The binder, a nanobody, covered a largely helical surface of the putative gene 57 protein, where a patch of leucine and phenylalanine side chains lay among polar and charged residues. All structures and binding effects described here were predicted by computation, and none was measured.

Target sequence: MTLFIAGVTLEEVREATVSALFVKLEQEKKALYLGAGSEDSLNLCKSTLDKVQEDYPLDDMEKDYLRDLLQFWLSRLFLGDGFEGEIPDSSEDLRRTATTAFTYTAAIRHYCM

Starting binder sequence: QVQLVETGGGLVQPGGSLRLSCTASGYNFSSSFMNWVRQAPGKGLEWLSGIGGSSGRAYYVDSVKGRFTISRDNAKNTLYLQMNSLQPDDTAVYFCARLDITDLLSFRIYWGQGTQVTVSS

Folding the sequences together gives this model.
């Protein structure tokens, strides 16, 4: 069964969330390998990713982890680098930005609330 | 009413330090992701740093990493930005900002009046 959350499907939300967590997982692994990370943070990322992939409810620490990650990306997108402080180079870029923002907001509401 | 008030700006010499504060009211500050942004004269907004509510996990743009430190005191509803090794191109109006995503049909961005930081010899 496919459910729509404000113009995106739950599968699209899940795929975007998994993608964001995979990117973060690689950063956590690299940070730990270089001596700058923490095993607790890596394990929390792994647990969050596994539960999102299996559609299993997150605990409070996992919800905080995912919410912070997605809010970080939303903040970058709306408050700076994602906009570059310049006129967008095309209407496609604006549409892509809005879709990403909408999807991450839906992910926060679905998984973290 | 959501209200954000930035303080702590001023004139400093290159290489100097400054600590900005942002006092928040009208929402659940302790559960909210909070941000610092700046706007240099004639330029757009530049995101600098963000910090998670209960987690306290901090994020930085590469250009300020190592020089700036974001922190918060949830008991005082206050967000901080410690700025070290300031250079002239750090000159800007600095804002704390909250992105409210409660309404999926319209996002709201809240920020205060800003505080001026000027780095000049």
């Amino acid at each position: 069964m496919t459910l729509f959350i404000a113009g995106v499907t739950l599968e699209e939300v899940r795929e975007a969330t998994v993608s964001a967590l995979f990117v973060k997982l690689e950063q956590e692994k690299k940070a730990l390998y270089l001596g700058a990370g923490s095993e607790d943070s890596l394990n929390l990322c792994k647990s969050t990713l596994d539960k999102v992939q299996e559609d299993y409810p997150l605990d409070d620490m996992e919800k905080d982890y995912l919410r912070d990650l997605l809010q970080f990306w939303l903040s970058r997108l709306f408050l700076g680098d994602g906009f570059e402080g310049e006129i967008p180079d095309s209407s496609e870029d604006l549409r892509r930005t809005a879709t990403t923002a909408f999807t991450y907001t839906a992910a926060i509401r679905h998984y973290c609330m | 009413q959501v209200q954000l008030v930035e303080t702590g700006g001023g004139l400093v010499q290159p290489g100097g330090s400054l600590r900005l504060s942002c006092t928040a009211s009208g929402y659940n500050f302790s559960s909210s992701f909070m941000n610092w942004v700046r706007q240099a004269p004639g330029k757009g907004l530049e995101w600098l740093s963000g910090i998670g509510g209960s987690s306290g996990r901090a994020y930085y743009v590469d250009s300020v990493k190592g020089r700036f430190t974001i922190s918060r005191d949830n008991a005082k509803n206050t967000l901080y930005l410690q700025m070290n090794s300031l250079q002239p191109d750090d000159t800007a109006v600095y804002f704390c900002a909250r992105l409210d995503i409660t309404d999926l049909l319209s996002f709201r961005i809240y920020w205060g009046q800003g505080t001026q930081v000027t780095v000049s010899s």

Residues were numbered sequentially along each chain, without an antibody numbering scheme. Initially, binder Phe33, Trp47 and Tyr59 gathered around target Phe72, while CDR3 reached target Leu74, Phe78, Leu79, Thr105 and Arg109. Each step applied its mutations together to the best design so far.

In step 1, the Ser54Arg/Phe107Ile variant was predicted to engage the target more strongly than the starting design did. In CDR2, Arg54 formed a salt bridge with target Asp64, which serine had only grazed, although it also approached the like charge of target Arg67. In CDR3, Ile107 kept target Phe78 but gave up target Ala101 and Thr105. The new charge pair may have helped, but the contributions were not separable. Both mutations were carried forward.

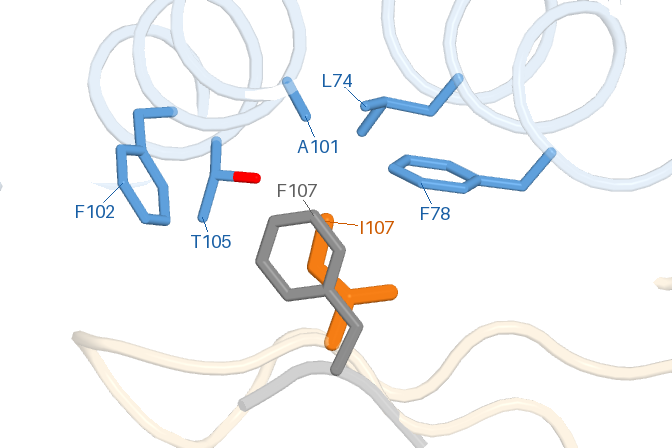
Phe107Ile beside target Phe78, Ala101 and Thr105, with the old side chain gray, the new one orange and target residues blue. Each close-up shows one of several predicted models, with close polar atoms joined by dashes; the text counts only contacts that most of the models share.

Under Ser55Thr, Arg57Val and Ile109Thr in step 2, computed affinity went up. In CDR2, Thr55 preserved the hydrogen bond to target Asp68 and added packing against it and Asp64, plausibly through its extra methyl group. Val57 surrendered arginine's salt bridge to target Asp68 and contact with Tyr65, while Thr109 in CDR3 still rested on target Leu79. That salt bridge thus appeared dispensable, and all three mutations were kept.

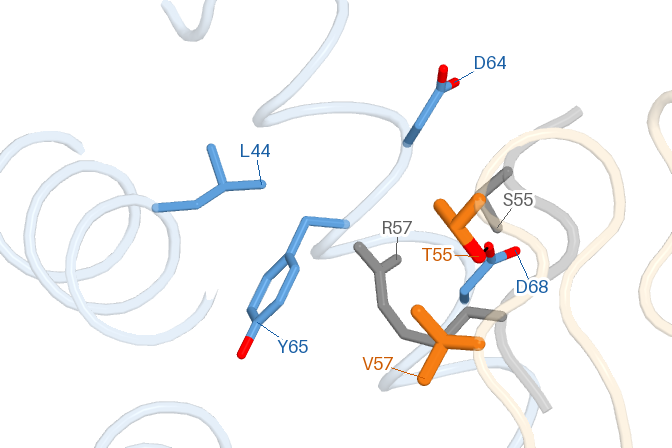
Ser55Thr and Arg57Val with target Asp64, Tyr65 and Asp68.

Introduced in step 3, Val57Arg and Ile107Phe left predicted affinity about the same. Arg57 reached target Tyr65 and hydrogen-bonded to Ser41, where valine had made no lasting contact, and Phe107 regained target Ala101 and Thr105. The extra contacts brought no evident benefit, and neither reversion was adopted.

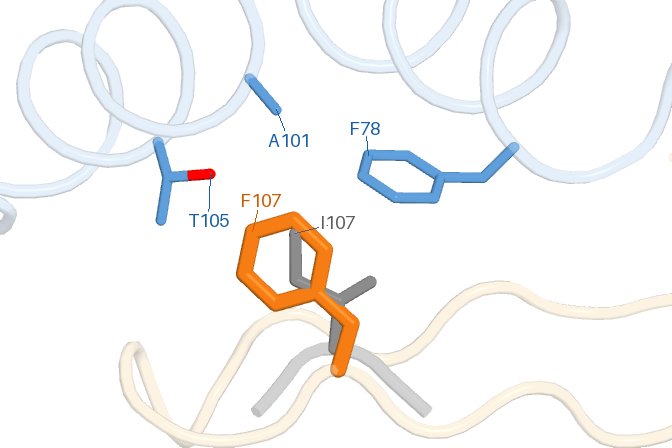
Ile107Phe with target Phe78, Ala101 and Thr105.

The Leu99Ser/Ile101Phe mutant of step 4 was expected to bind less avidly than the best design so far. In CDR3, Leu99 had packed against target Leu74 and Phe78, whereas serine hardly reached the surface. Phe101 moved from target Ile108 to Leu74, Ser75 and Phe78, and binder Ile107 lost its contact there. The ring apparently did not make up for the missing leucine, and the pair was dropped.

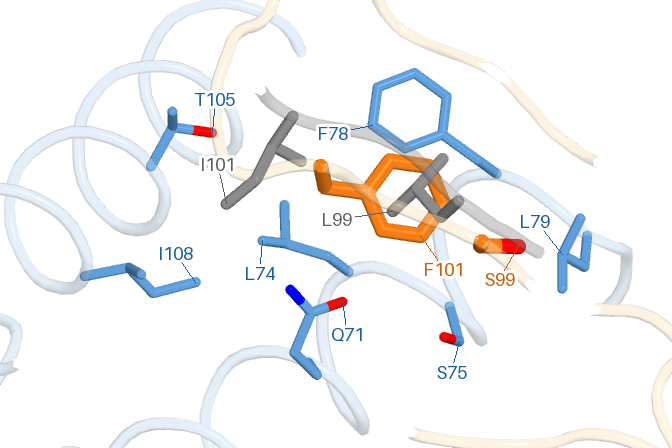
Leu99Ser and Ile101Phe with target Leu74, Ser75, Phe78 and Ile108.

In the Ile101Arg/Leu104His/Thr109Lys variant of step 5, modelled recognition was far poorer. Binder Ile101 had lain against target Ile108, and binder Leu104 against target Thr105 and Arg109. The nanobody now shifted, with Arg101 pairing with target Glu12, His104 skimming target Ala16 and Ser19, and Lys109 adding a hydrogen bond to the backbone of target Phe78. These polar contacts seemed a poor exchange for aliphatic CDR3 packing, and the variant was discarded.

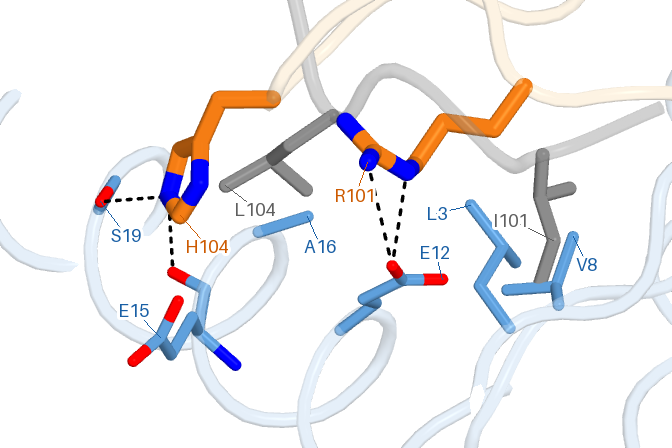
Ile101Arg and Leu104His with target Glu12, Ala16 and Ser19, the earlier binder superposed on the variant's pose.

In step 6, the Phe33Ile/Tyr59Gly variant was predicted to engage the target far less strongly and was rejected. Phe33 in CDR1 had covered target Asp68, Gln71 and Phe72, and Tyr59 in CDR2 had also met Phe72. The variant could not be placed reliably, so the loss of aromatic packing was only a likely explanation.

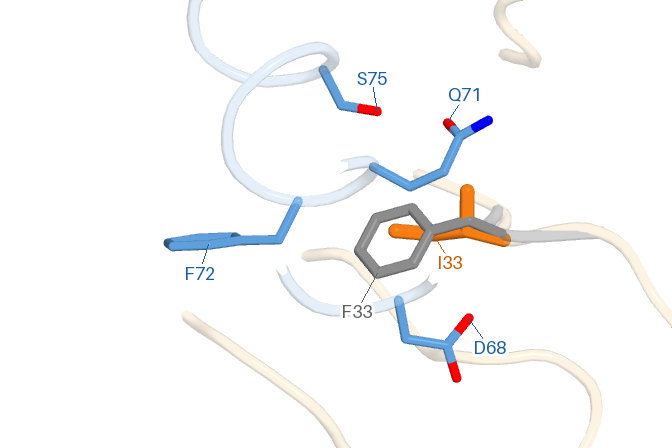
Phe33Ile, overlaid on the earlier pose, with target Asp68, Gln71 and Phe72.

With Ser30Gly, Arg54Ser and Thr55Ser in step 7, computed affinity went down. Position 30 in CDR1 had no stable contact in either form, Ser54 still touched target Asp64, and Ser55 kept hydrogen bonding to target Asp68 but lost Asp64. These small differences did not clearly explain the decline. None of the mutations was kept.

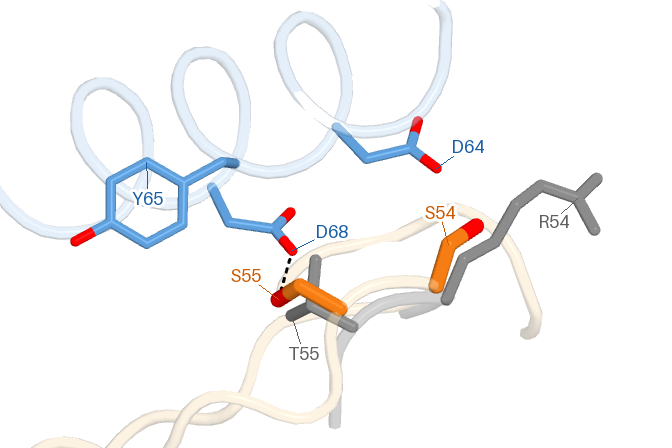
Arg54Ser and Thr55Ser with target Asp64, Tyr65 and Asp68.

Introduced in step 8, Leu99Glu and Leu104Glu severely compromised predicted affinity. Glu99 left target Leu74 and Phe78 for Ser75 and Leu79, and Glu104 lost leucine's hold on target Thr105 and Arg109. Carboxylates are costly to strip of water and probably suited neither site, despite a hydrogen bond from Glu99 to target Ser75 and a new salt bridge between binder Asp103 and target Arg109. Both leucines stayed.

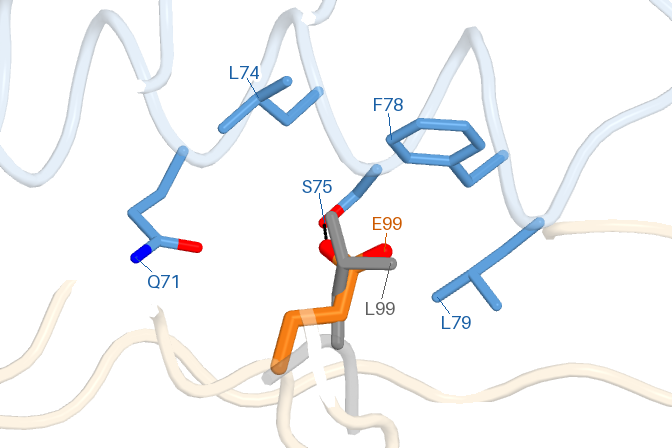
Leu99Glu with target Leu74, Ser75, Phe78 and Leu79.

The Tyr59Ile/Leu99Tyr/Ile107Tyr mutant of step 9 was expected to bind far less avidly and was set aside. It removed a ring from beside target Phe72 and enlarged both aliphatic side chains that had met target Phe78. Crowding was conceivable, but no dependable binding geometry emerged to show it.

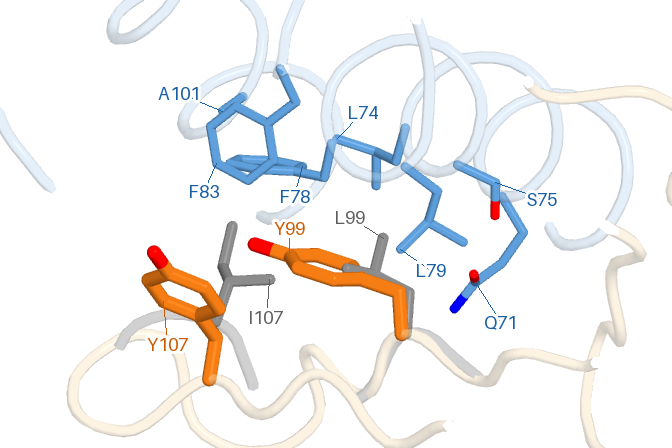
Leu99Tyr and Ile107Tyr, overlaid on the earlier pose, with target Leu74, Phe78 and Leu79.

In the Leu105Glu/Ser106Asn variant of step 10, predicted recognition was better. Neither CDR3 position had made a persistent contact, and Asn106 still made none, but Glu105 formed a salt bridge with target Arg109. Elsewhere, binder Tyr59 gained target Leu69, and binder Leu99 and Ile101 gained target Gln71, while Arg54 drew back from target Asp64. Unlike those of step 8, this glutamate added a charge pair without replacing a packing residue, which may explain the difference. Both mutations were carried forward.

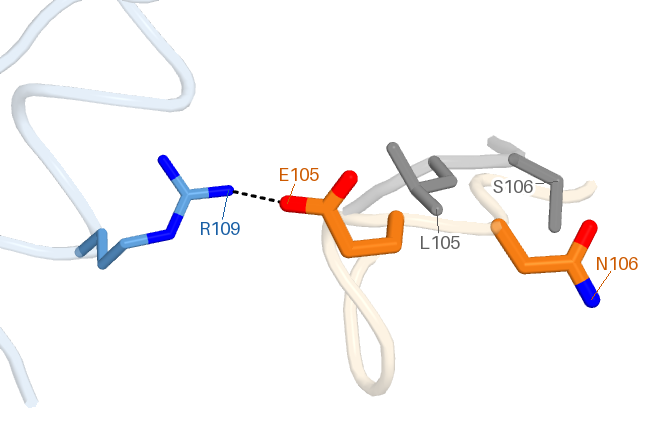
Leu105Glu and Ser106Asn with target Arg109, the earlier binder superposed on the variant's pose.

In step 11, the Ala97Ser/Ile101Arg variant was modelled as engaging the target far less strongly than the best design so far. Ser97 in CDR3 retained little of alanine's contact with target Leu79. Arg101 traded target Arg67, Gln71 and Ile108 for packing and a hydrogen bond at Thr105, and binder Leu99 lost target Gln71 and Leu74. Added polarity seemed to have disrupted nonpolar packing, and the pair was dropped.

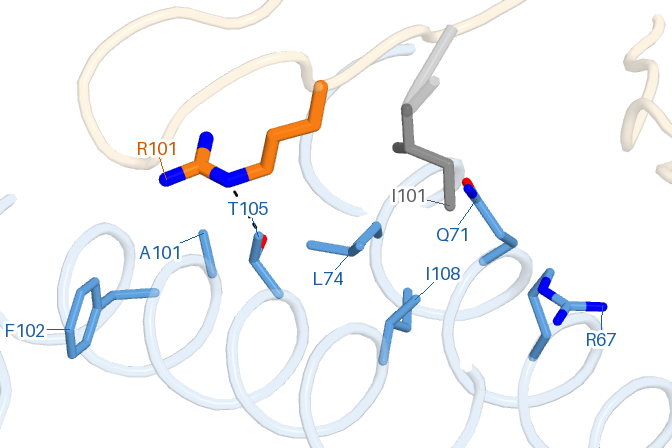
Ile101Arg with target Arg67, Gln71, Thr105 and Ile108.

Under Phe33Ser, Ile107Tyr and Thr109Val in step 12, computed affinity fell. Ser33 hydrogen-bonded to target Asp68 and still touched Phe72 but lost Gln71. Tyr107 extended from target Phe78 to Leu74 and Thr105, hydrogen-bonding to the latter, while Val109 stayed on target Leu79. The new bonds may not have repaid the loss of the ring at position 33. The variant was not adopted.

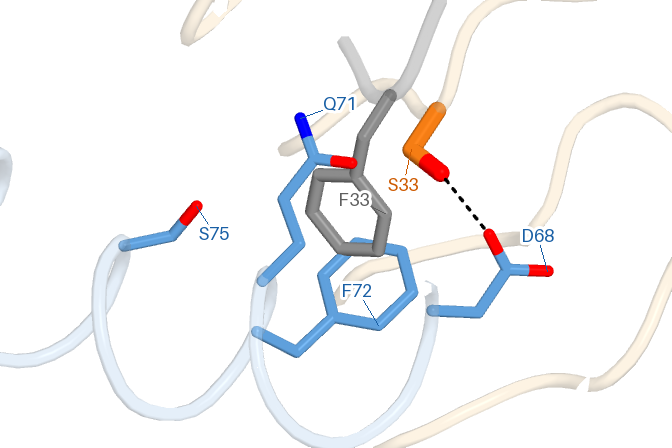
Phe33Ser with target Asp68, Gln71 and Phe72.

Introduced in step 13, Asn35His and Ile107Arg greatly reduced predicted affinity. Asn35 in CDR1 had hydrogen-bonded to target Ser75 and touched Leu79, and Ile107 had rested on target Phe78. Extra bulk at the first site or charge at the second could have been responsible, but the modelled complex was too uncertain to tell. Neither was retained.

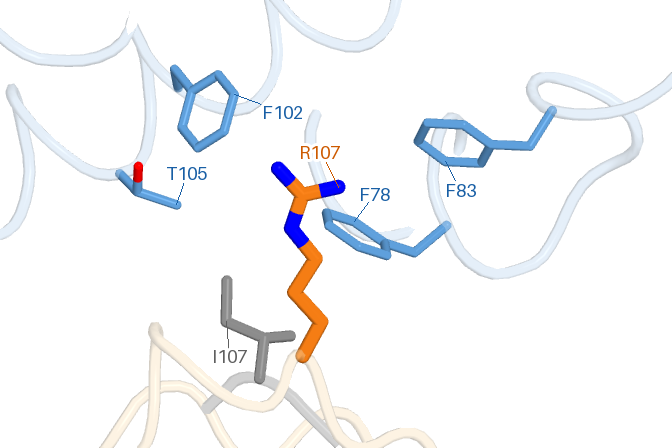
Ile107Arg, overlaid on the earlier pose, with target Phe78, Phe83 and Phe102.

The Asn35Leu/Leu104Gly mutant of step 14 was expected to bind less avidly. Leu35 lay against target Ser75 and Leu79 but could not supply asparagine's hydrogen bond. Gly104, lacking a side chain, largely vacated the surface that leucine had covered across target Thr105, Ile108, Arg109 and Met113. Either loss could have mattered, and both mutations were discarded.

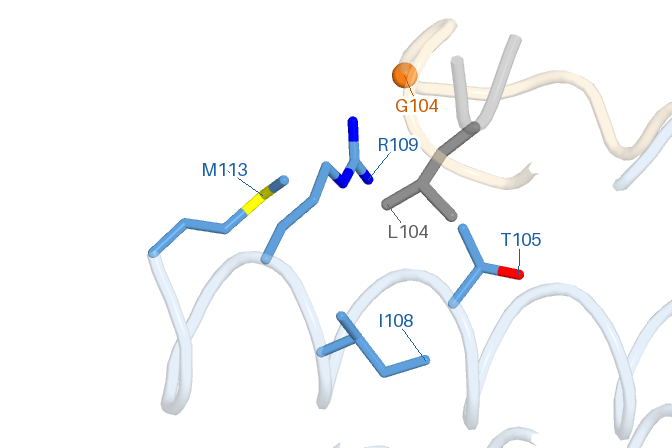
Leu104Gly with target Thr105, Ile108, Arg109 and Met113.

In the Tyr59Met/Leu104Lys variant of step 15, modelled recognition was much poorer. Tyrosine had spanned target Lys24, Leu69 and Phe72, whereas Met59 met only Phe72. Lys104 merely brushed target Arg109, and the salt bridge from binder Glu105 disappeared, suggesting that a positive charge was ill suited there. The variant was rejected.

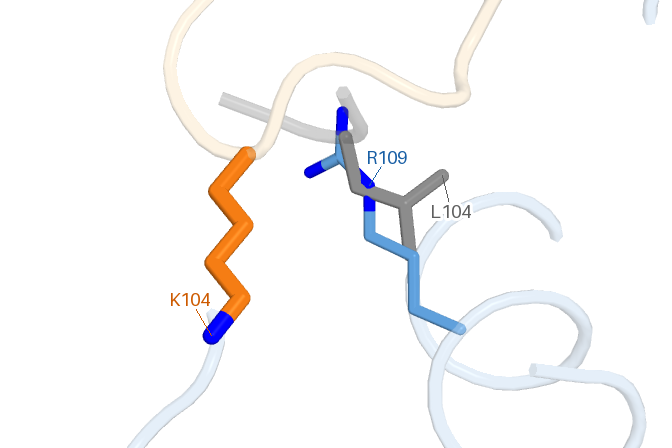
Leu104Lys with target Arg109, the earlier binder superposed on the variant's pose.

In step 16, the Gly52Asn/Tyr59Leu variant was predicted to engage the target far less strongly and was not kept. Gly52 in CDR2 had sat just within reach of target Asp68, perhaps leaving little room for a side chain, and Leu59 lacked the ring that had met target Lys24, Leu69 and Phe72. Without a trustworthy placement of the variant, both explanations remained tentative.

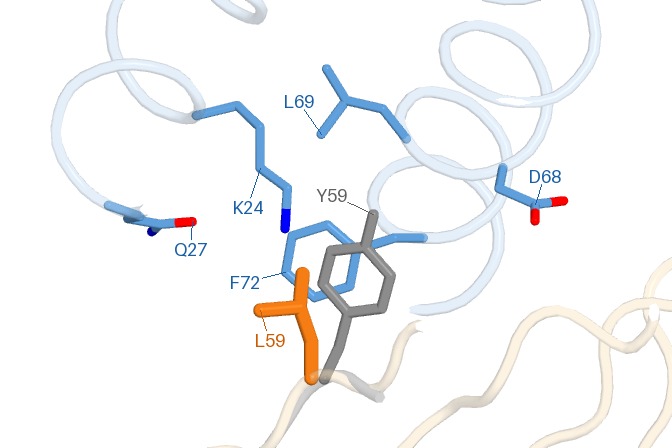
Tyr59Leu, overlaid on the earlier pose, with target Lys24, Leu69 and Phe72.

With Phe33Met and Tyr59Arg in step 17, computed affinity dropped sharply. Met33 kept target Gln71 and Phe72 but exchanged Asp68 for Ser75, with which binder Asn35 and Trp47 lost contact. Arg59 packed only against target Phe72 and brought a like charge near target Lys24. Repulsion and disturbed packing probably contributed, and the pair was set aside.

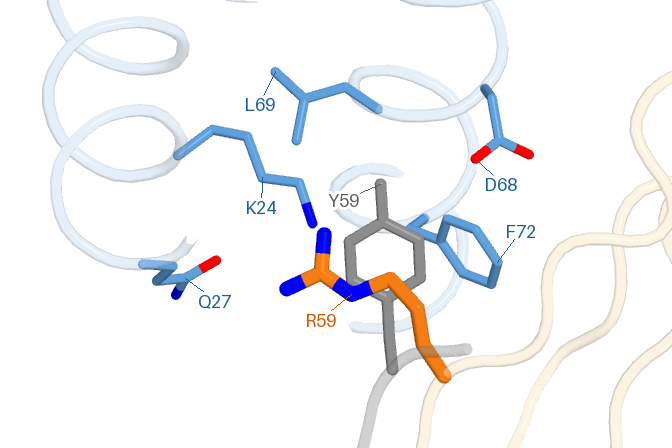
Tyr59Arg with target Lys24, Leu69 and Phe72.

Introduced in step 18, Arg54Ser and Ile107Phe roughly conserved predicted affinity. Binder position 54 made only glancing contact with target Asp64 in either form. Phe107 added target Leu74 and Thr105 to Phe78, perhaps offset by binder Trp47 losing target Ser75 and binder Ile101 losing target Ile108. The best design so far was left unchanged.

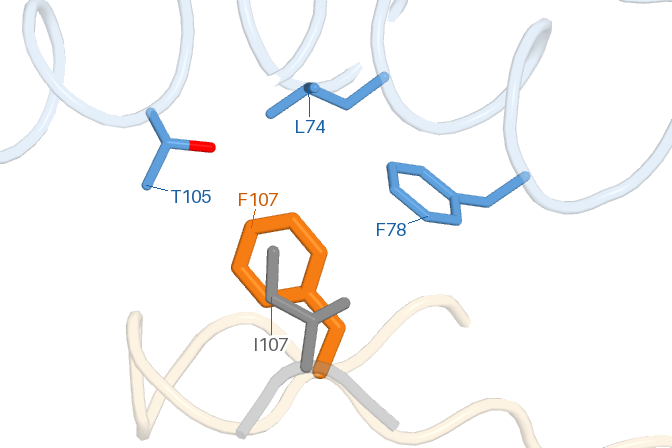
Ile107Phe with target Leu74, Phe78 and Thr105.

The best design overall was that of step 10, which carried Ser54Arg, Ser55Thr, Arg57Val, Leu105Glu, Ser106Asn, Phe107Ile and Ile109Thr. It was predicted to bind far better than the starting design, with a confidently modelled interface.

Final binder sequence: QVQLVETGGGLVQPGGSLRLSCTASGYNFSSSFMNWVRQAPGKGLEWLSGIGGRTGVAYYVDSVKGRFTISRDNAKNTLYLQMNSLQPDDTAVYFCARLDITDLENIRTYWGQGTQVTVSS

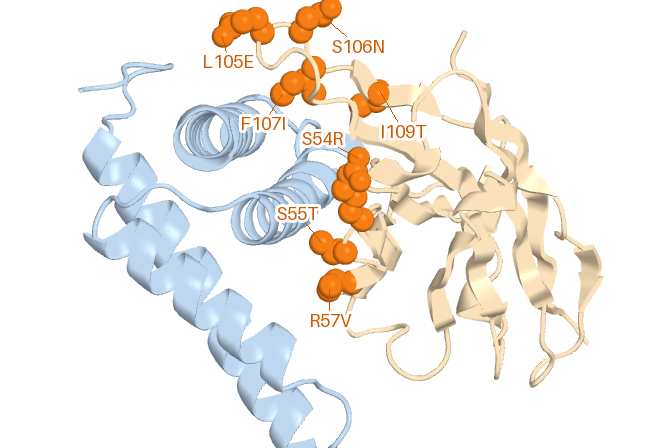
The final complex, with the target pale blue, the binder pale orange and side chains that differ from the start as orange spheres.

Because mutations always came in groups, preferences at single positions remained inferences. The predictions favored aromatic side chains at binder positions 33 and 59 around target Phe72, alongside framework Trp47, and asparagine at 35 to hydrogen-bond with target Ser75. In CDR3 they favored aliphatic packing, with Leu99 on target Leu74 and Phe78, Ile101 and Leu104 around target Ile108, and small Ala97 joining framework Trp111 on target Leu79. The preferred polar partners were binder Thr55 for target Asp68 and binder Glu105 for target Arg109. Binder positions 54 and 57 seemed more permissive, and 107 accepted isoleucine or phenylalanine against target Phe78. The predictions argued against removing the rings at 33 and 59, and against placing charged or very small residues in the CDR3 packing cluster at 99, 101 and 104, even when new hydrogen bonds or salt bridges resulted.